# Reading a Nanobody Interface, One Change at a Time

Let's open on an arginine. It sits on a helix of our target, long and positively charged, and one loop of the binder gathers around it. The target is a helix-turn-helix domain protein from Pseudofrankia, and the binder is a nanobody. The structures and the binding outcomes here all come from a computer model judging predicted interfaces; nothing has been measured.

Target sequence: MAANRTSTSVRTPLPHELREERRQAGRTQREVADEMDWSESKIYRIEKGEVGISTTDLKALLSYYRVTDEDRISYLIRMRRAGREAGPPGS

Starting binder sequence: EVQLVESGGGLVQTGGSLRLSCTASGSISNILFMGWYRQVPGTQYELVAGITIFSSIHYEDSVKGRFTISRDNAKNTLYLQMNSLKPEDTGMYYCAGLTEDQPGRSWGQGTQVTVSS

Modelled complex:
Amino acid sequence: MAANRTSTSVRTPLPHELREERRQAGRTQREVADEMDWSESKIYRIEKGEVGISTTDLKALLSYYRVTDEDRISYLIRMRRAGREAGPPGS
Amino acid sequence: EVQLVESGGGLVQTGGSLRLSCTASGSISNILFMGWYRQVPGTQYELVAGITIFSSIHYEDSVKGRFTISRDNAKNTLYLQMNSLKPEDTGMYYCAGLTEDQPGRSWGQGTQVTVSS
Repeated sequence: MAANRTSTSVRTPLPHELREERRQAGRTQREVADEMDWSESKIYRIEKGEVGISTTDLKALLSYYRVTDEDRISYLIRMRRAGREAGPPGS
Repeated sequence: EVQLVESGGGLVQTGGSLRLSCTASGSISNILFMGWYRQVPGTQYELVAGITIFSSIHYEDSVKGRFTISRDNAKNTLYLQMNSLKPEDTGMYYCAGLTEDQPGRSWGQGTQVTVSS
């Protein structure tokens, strides 16, 4: 597949941190899927880093988990943006 | 802007150990995240280990128990102790850092780790 050299994203800790936010909120993946109107497979893949999450969905998810600390929210949004970046230059 | 300089890579036999270092310098603000990435040739970068401003430590499953990340805040230096090395650990290892005032991650130039069988 020739199209993918420029589309390779580089992982951050965000998927793991979202899993931990869900666990700390006491929610199952099924409960999240129901709340967000997602398949259960979607939340699983987000937490594994296999699929990305939009800023809108991230904010909704954090609201559902009752994450209210502005610094924490800002950090997670910033980490989401970093995860869309290509890898190091000249690698 | 932040500059990252790695060192410590090399050639080692299976079962051996290496210690990587990454020193951050330049215009350093709060560092939100620092981590080690490795590149499997022709594929994506894998986050091997990282530490966040909240002191959370993350390891890739395949390195848990063998690799230890640590940070010396006084020296702005991140370390990766790699024990019980295996041939599948071979790759180019990059230090990456995300600061509050940079739009994206800063990357080092990489250091080669080669594990012979």

Numbering simply runs along each chain, so it will not match the usual antibody schemes.

That arginine is the target's Arg78. In the starting model, the backbones of binder residues Thr99, Glu100 and Gln102, all in CDR3, hydrogen-bond to it. Beside it, the target's Tyr75 and Met79 meet binder residues Leu32 and Phe33 from CDR1, Thr52 and Phe54 from CDR2, and Leu98 from CDR3. Farther out, binder framework residues Tyr45 and Trp107 lie against the target's loops around Val10 and Pro88.

Each design changes the running best. As we go, try to guess each outcome before I give it.

## Leu98 to Met

Binder Leu98, in CDR3, lies against the target's Arg78, Met79 and Ala82. The change swaps one greasy side chain for another.

With Leu98 to Met, this binder is predicted to grip the target about the same, so the running best stays. Met98 touches Tyr75, Arg78 and Met79 but gives up Ala82, and binder Arg105 loses a hydrogen bond to the backbone of Val10. The similar size and polarity probably explain the parity.

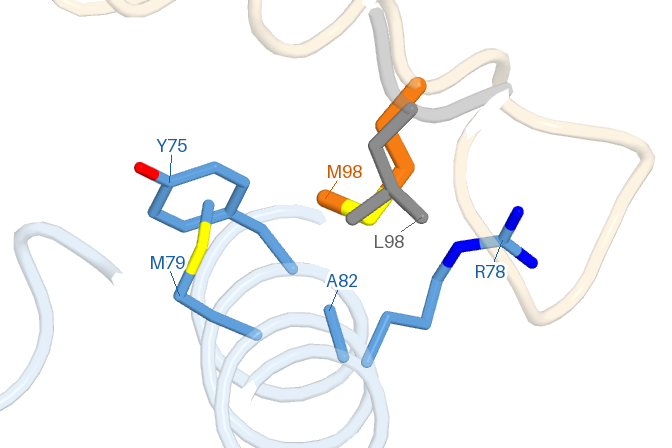
Leu98 to Met in close-up, old side chain gray and new one orange, with target residues Tyr75, Arg78, Met79 and Ala82 in blue. Only one of the repeated predictions is pictured each time, with dashes for its possible hydrogen bonds; the text goes by what most predictions agree on, which may be fewer bonds.

## Thr99 to Ile

Next door, binder Thr99 gives Arg78 a backbone hydrogen bond. Isoleucine replaces its small polar side chain with a greasy one.

For the variant Thr99 to Ile, the predicted affinity is at parity, and the running best stays. The hydrogen bond disappears and Ile99 only grazes Arg78. That bond, it seems, is not decisive on its own.

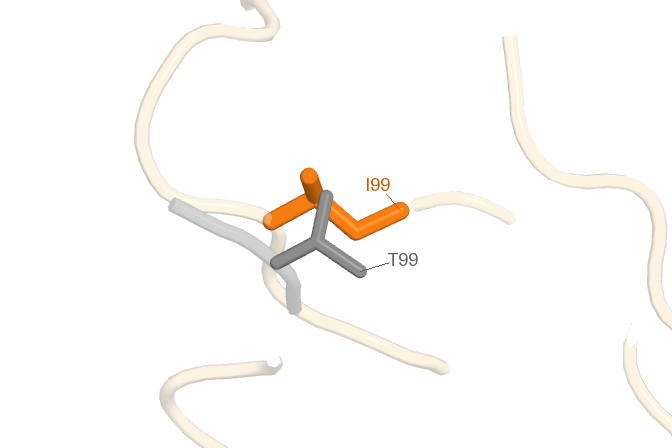
Thr99 to Ile in close-up, with no target residue close enough to be drawn.

## Thr99 to Asp

Same position, opposite idea: a negative charge near a positive arginine.

Thr99 to Asp, within the binding region of the binder, is predicted to have a neutral influence on binding to the target. The running best stays. Asp99 keeps the backbone hydrogen bond to Arg78, but the model shows no salt bridge, which may be why the new charge adds nothing.

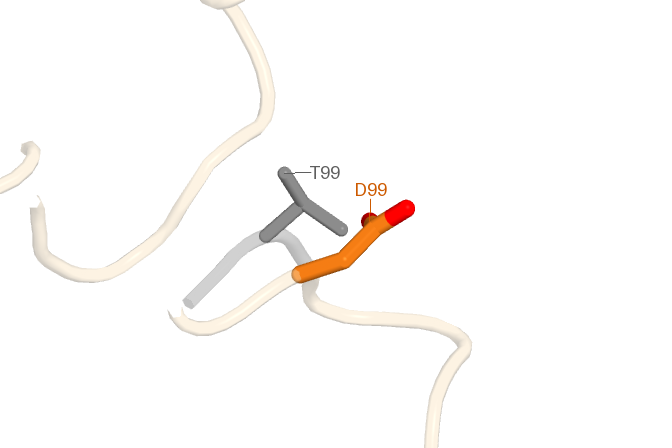
Thr99 to Asp in close-up, with no target residue close enough to be drawn.

## Thr52 to Gln with Leu98 to Lys

Two changes now. Binder Thr52, in CDR2, rests on Tyr75; Leu98 still covers Arg78, Met79 and Ala82.

With the running best as the baseline, the pair is predicted to lower affinity for the target by a wide margin, so it is dropped. The model cannot settle on a reliable binding arrangement, so there are no new contacts to read. Lys98 would bring positive charge towards Arg78, a likely problem, but the pair cannot tell us how much each change costs.

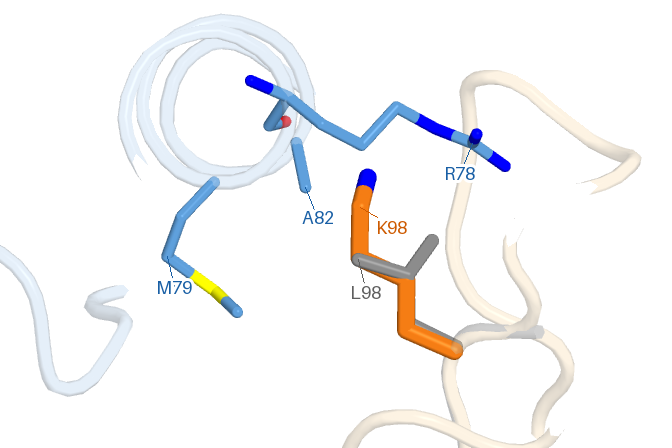
Leu98 to Lys in close-up, laid onto the earlier design's pose, with target residues Arg78, Met79 and Ala82.

## Thr52 to Ser

Back to Thr52 alone, still resting on Tyr75, and now trimmed slightly to serine.

With Thr52 to Ser, this binder is expected to grip the target about the same; the running best stays. Ser52 keeps Tyr75, and nearby Phe54 picks up the target's Asp71. One small hydroxyl side chain seems to stand in for another.

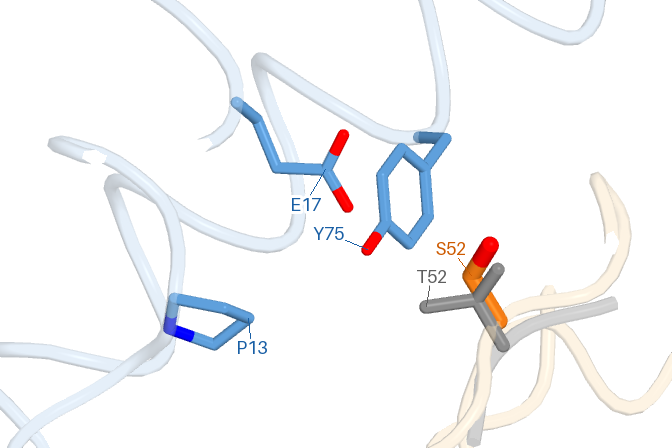
Thr52 to Ser in close-up, with target residues Pro13, Glu17 and Tyr75.

## Asp101 to Phe

Binder Asp101, in CDR3, only brushes Arg78. Phenylalanine trades its charge for a large aromatic ring.

For the variant Asp101 to Phe, the predicted affinity is again at parity, and the running best stays. Phe101 makes no steady contact with the target. With so little contact before or after, the position probably has little influence.

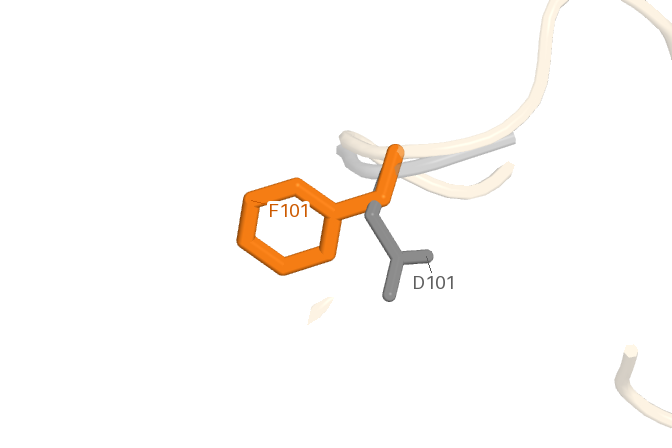
Asp101 to Phe in close-up, with no target residue close enough to be drawn.

## Arg105 to Pro

This one looks drastic. The side chain of binder Arg105 hydrogen-bonds to the backbones of Val10, Arg11 and Ala82, and its own backbone bonds to Glu85. Proline cannot replace that side chain's bonds.

Arg105 to Pro, within the binding region of the binder, is predicted to be neutral for binding to the target. The running best stays. Pro105 touches only Ala82, and Tyr45 loses Gly87. The contacts do not explain why so much can go at no predicted cost.

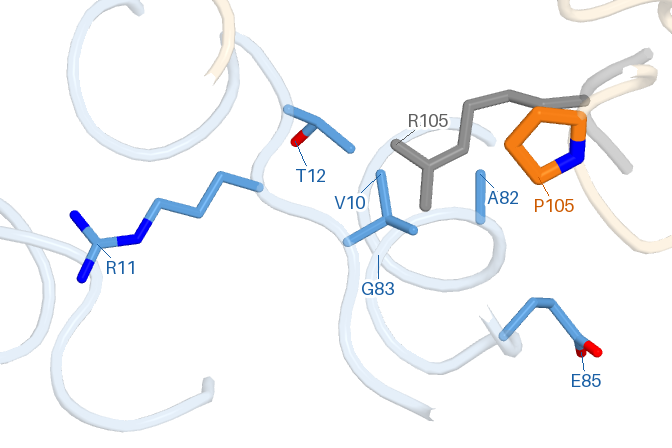
Arg105 to Pro in close-up, with target residues Val10, Arg11, Thr12, Ala82, Gly83 and Glu85.

## Thr99 to Trp

We return to Thr99 and its backbone hydrogen bond to Arg78, this time with the largest side chain available.

With the running best as the baseline, Thr99 to Trp is predicted to raise affinity for the target, and it becomes the new running best. Yet Trp99 loses that bond and merely grazes Arg78. The gains lie elsewhere: Tyr45 reaches Arg11, Leu47 forms a backbone-to-backbone hydrogen bond with Val10, and Ile53 meets Tyr75. Tyr37, Tyr45 and Arg105 each lose a contact with Val10. An indirect effect is plausible, but the contacts do not prove it.

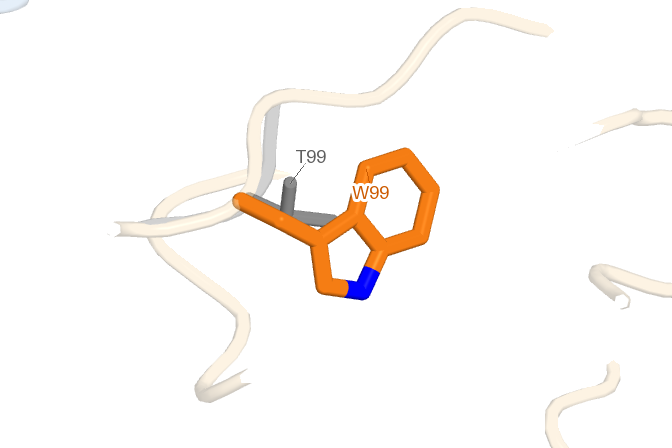
Thr99 to Trp in close-up, with no target residue close enough to be drawn.

## Thr52 to Asn with His58 to Phe

Two CDR2 changes. In the running best, Thr52 touches Pro13 and Tyr75, while His58 touches Pro13, His16 and Glu17 and hydrogen-bonds to His16.

With this pair, the binder is predicted to grip the target better, and both changes carry forward. Asn52 hydrogen-bonds to Glu17 and keeps Tyr75; Phe58 lies against His16. A polar amide beside an acid and an aromatic ring beside a histidine are both reasonable matches, but the credit belongs to the pair.

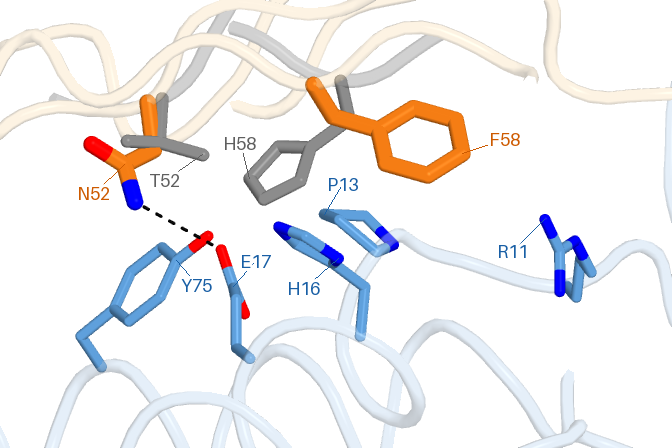
Thr52 to Asn and His58 to Phe in close-up, with target residues Arg11, Pro13, His16, Glu17 and Tyr75.

## Asn52 to Trp

Binder Asn52 now holds Glu17 and Tyr75. Tryptophan is far bulkier.

For the variant Asn52 to Trp, the model predicts a large affinity loss, and the running best stays. No trustworthy placement emerges, so there are no contacts to describe. The likeliest culprit is size.

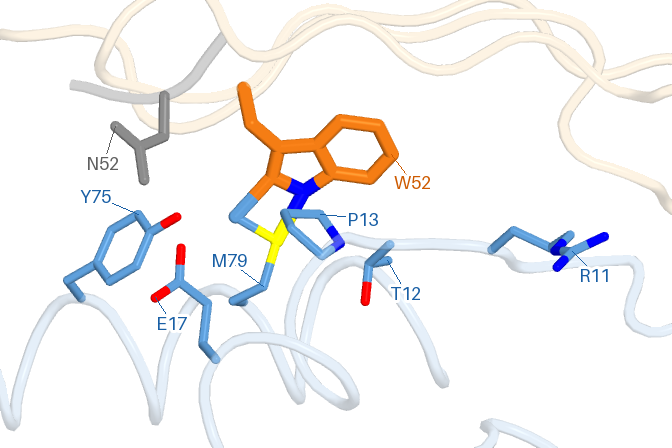
Asn52 to Trp in close-up, with target residues Arg11, Thr12, Pro13, Glu17, Tyr75 and Met79.

## Phe58 to Leu with Leu98 to Pro

Binder Phe58 lies on His16, and Leu98 now touches Met79. Both change together.

The pair, within the binding region of the binder, is predicted to disfavor binding to the target strongly, so it is dropped. Leu58 touches Pro13, His16 and Glu17, and Pro98 touches Met79 and Ala82, but the whole binder shifts. Glu100 trades its backbone hydrogen bond to Arg78 for a salt bridge, Asn52 loses Glu17, and Phe54 loses Arg72. Proline's rigidity may disturb the loop, though neither change is isolated.

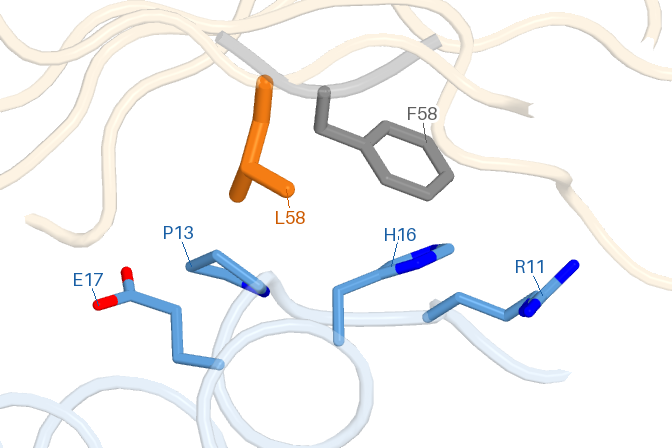
Phe58 to Leu in close-up, with target residues Arg11, Pro13, His16 and Glu17.

## Pro103 to Asn

Binder Pro103, in CDR3, skims Arg78, Arg81 and Glu85. Asparagine is more polar and less rigid.

With the running best as the baseline, Pro103 to Asn is predicted to keep affinity for the target level, and the running best stays. Asn103 skims the same three residues. Contact this light probably leaves little to win or lose.

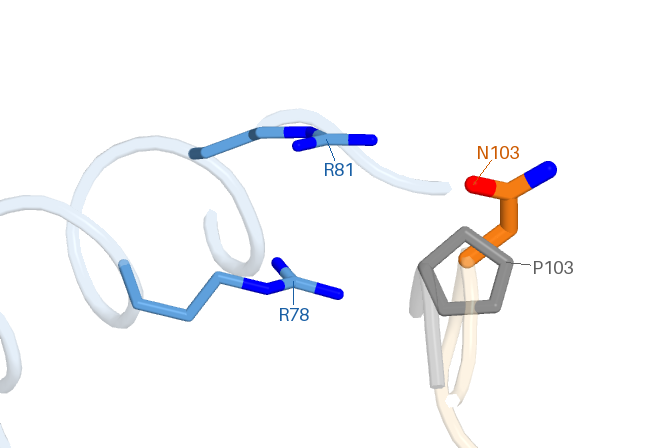
Pro103 to Asn in close-up, with target residues Arg78 and Arg81.

## Asn52 to Leu

Asn52 again, with its hydrogen bond to Glu17 and its contact with Tyr75. Leucine is similar in size but greasy.

With Asn52 to Leu, this binder is predicted to grip the target much worse, and the running best stays. Leu52 touches Pro13 and Glu17, and Arg105 gains Val10, but the hydrogen bond and the Tyr75 contact are gone. Leucine's side chain cannot hydrogen-bond, which probably matters beside an acid.

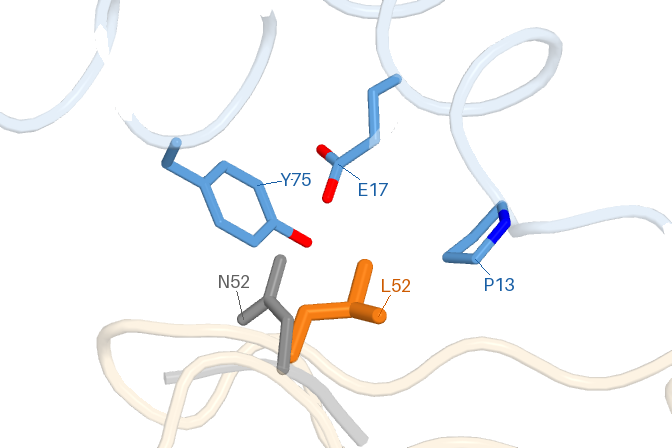
Asn52 to Leu in close-up, with target residues Pro13, Glu17 and Tyr75.

## Glu100 to Ile

Binder Glu100 offers Arg78 a backbone hydrogen bond. Isoleucine removes the negative charge.

For the variant Glu100 to Ile, the prediction is an affinity gain, and it becomes the new running best. Ile100 itself has no steady contact with the target. Instead, framework residue Gln39 reaches Ser91, and Gln44 hydrogen-bonds to Arg11. The contacts do not show how the change produces this.

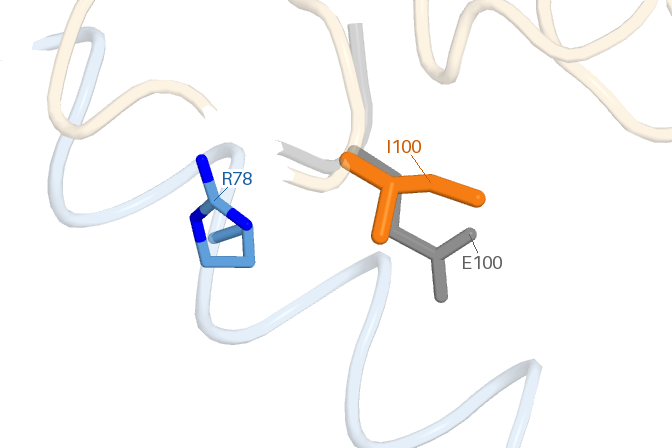
Glu100 to Ile in close-up, with target residue Arg78.

## Phe54 to Leu with Ile100 to Phe

Binder Phe54, in CDR2, covers Arg72 and Tyr75; Ile100 touches nothing steadily.

This pair, within the binding region of the binder, is predicted to disfavor binding to the target by a wide margin. The running best stays. Leu54 loses its contacts. Phe100 and Trp99 both gain backbone hydrogen bonds to Arg78, while Leu32 loses Arg78, Gln39 loses Ser91 and Asn52 loses a hydrogen bond to Tyr75. Losing the aromatic ring at 54 is a likely contributor, but the pair hides its share.

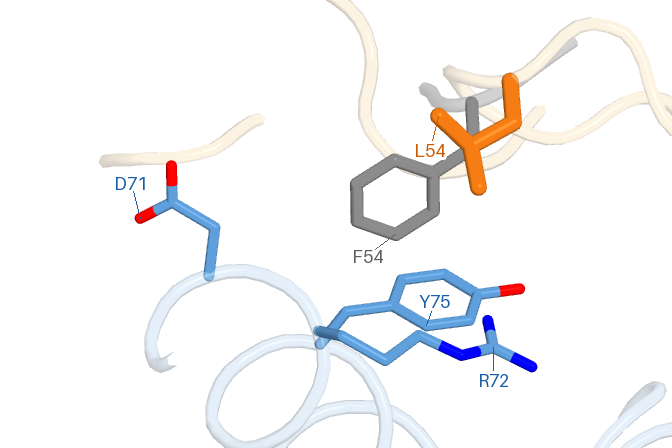
Phe54 to Leu in close-up, with target residues Asp71, Arg72 and Tyr75.

## Gln102 to Gly with Gly104 to Arg

Two more in CDR3. Gln102 gives Arg78 a backbone hydrogen bond, and Gly104 grazes Glu85.

With the running best as the baseline, the pair is predicted to raise affinity for the target, and both changes carry forward. Gly102 keeps its backbone bond, and Arg104 now lies against Glu85. Opposite charges make that a sensible pairing, though the gain is shared.

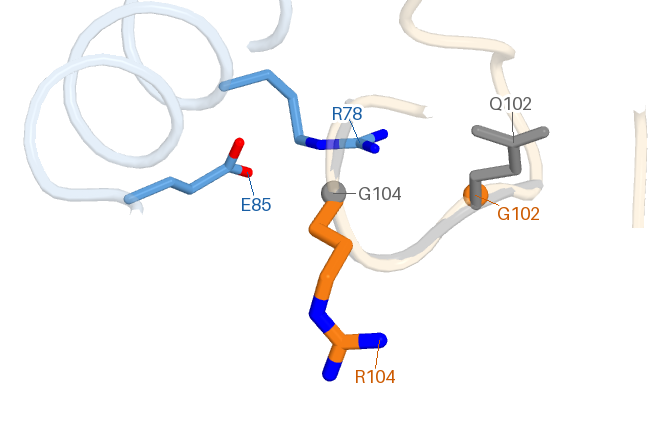
Gln102 to Gly and Gly104 to Arg in close-up, with target residues Arg78 and Glu85.

## Phe54 to His

Phe54 comes back alone, still on Arg72 and Tyr75. Histidine keeps a ring, but a smaller and more polar one.

With Phe54 to His, this binder is predicted to grip the target worse, and the running best stays. His54 only grazes Arg72, and Phe58 loses Pro13. The smaller, more polar ring probably covers the site less well.

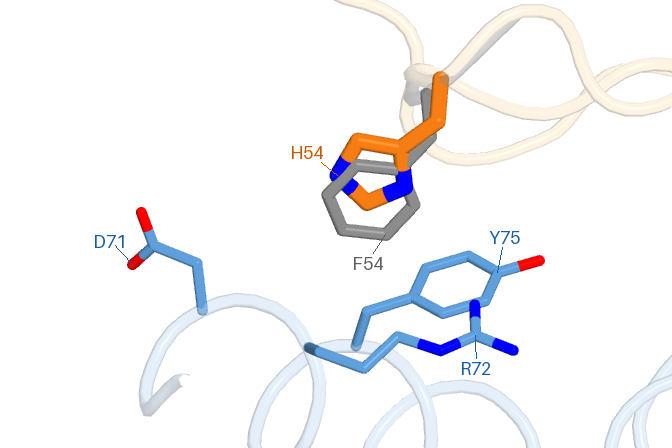
Phe54 to His in close-up, with target residues Asp71, Arg72 and Tyr75.

## Leu32 to Phe with Arg104 to Val

Binder Leu32, in CDR1, touches Tyr75 and Arg78; Arg104 lies on Glu85.

For this double variant, the model predicts an affinity loss, and the running best stays. Oddly, Phe32 and Val104 touch the same target residues as before. Valine does lack arginine's positive charge beside Glu85, a plausible cost, but the two changes remain entangled.

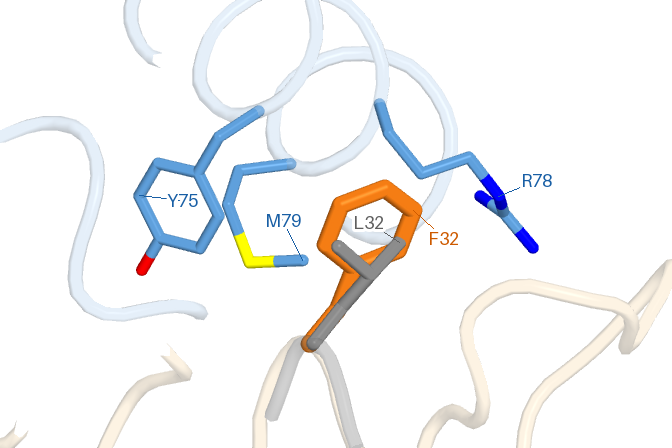
Leu32 to Phe in close-up, with target residues Tyr75, Arg78 and Met79.

## Ile57 to Leu

Binder Ile57 sits in CDR2 without a steady target contact. Leucine has the same size and character.

Ile57 to Leu, within the binding region of the binder, is predicted to have a neutral influence on binding to the target, so the running best stands. Leu57 makes no steady contact either, which fits the result.

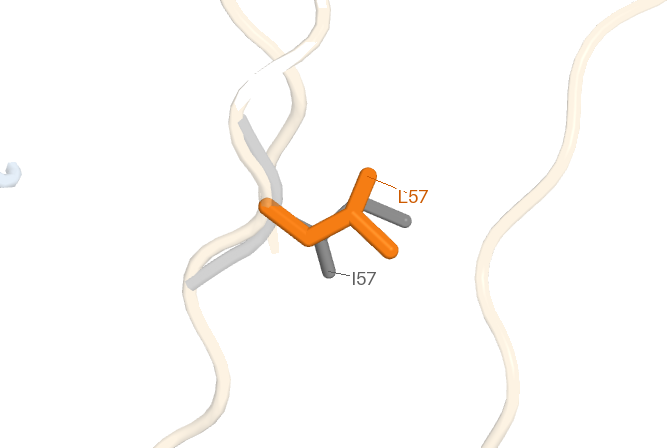
Ile57 to Leu in close-up, with no target residue close enough to be drawn.

## The Overall Best

The overall best is the design that gained Gln102 to Gly and Gly104 to Arg, on top of Thr99 to Trp, Thr52 to Asn, His58 to Phe and Glu100 to Ile. Its predicted affinity is far better than the starting binder's.

Final binder sequence: EVQLVESGGGLVQTGGSLRLSCTASGSISNILFMGWYRQVPGTQYELVAGINIFSSIFYEDSVKGRFTISRDNAKNTLYLQMNSLKPEDTGMYYCAGLWIDGPRRSWGQGTQVTVSS

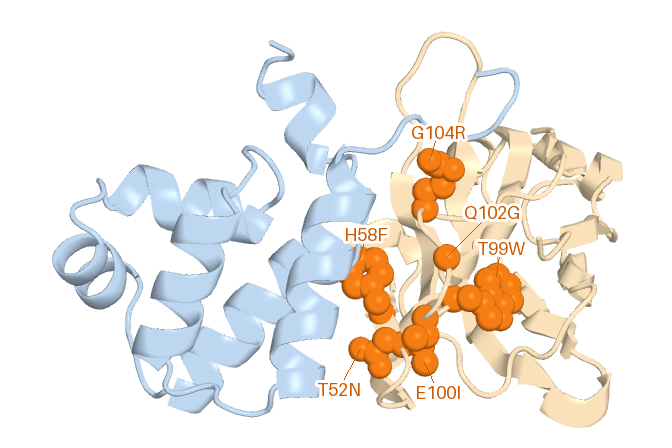
The whole final complex, target pale blue and binder pale orange, with the side chains that differ from the start as orange spheres.

## What This Target Wants from a Binder

The predictions favor a CDR2 that fits closely over Tyr75 and its neighbors. At binder position 52, they favor a small or modest polar side chain: serine matches threonine, and asparagine arrives with a gain shared with Phe58. Leucine and tryptophan there each cost a great deal. Position 54 wants phenylalanine; histidine alone is worse, and leucine fails in a pair. Phenylalanine at 58 looks suitable against His16, but it is never tested alone.

Around Arg78, position 98 accepts leucine or methionine. Lysine and proline there both appear in pairs with large losses, so they are best avoided, with some doubt. Tryptophan at 99 and isoleucine at 100 are each favored on their own, although neither gains a firm contact. At 104, arginine suits Glu85, again on paired evidence.

Positions 57, 101 and 103 look tolerant of the changes tried. So did 105 in the starting binder, despite its many bonds. The broader lesson is to protect the close-fitting CDR2 contacts first, and not to judge a change by its contact list alone.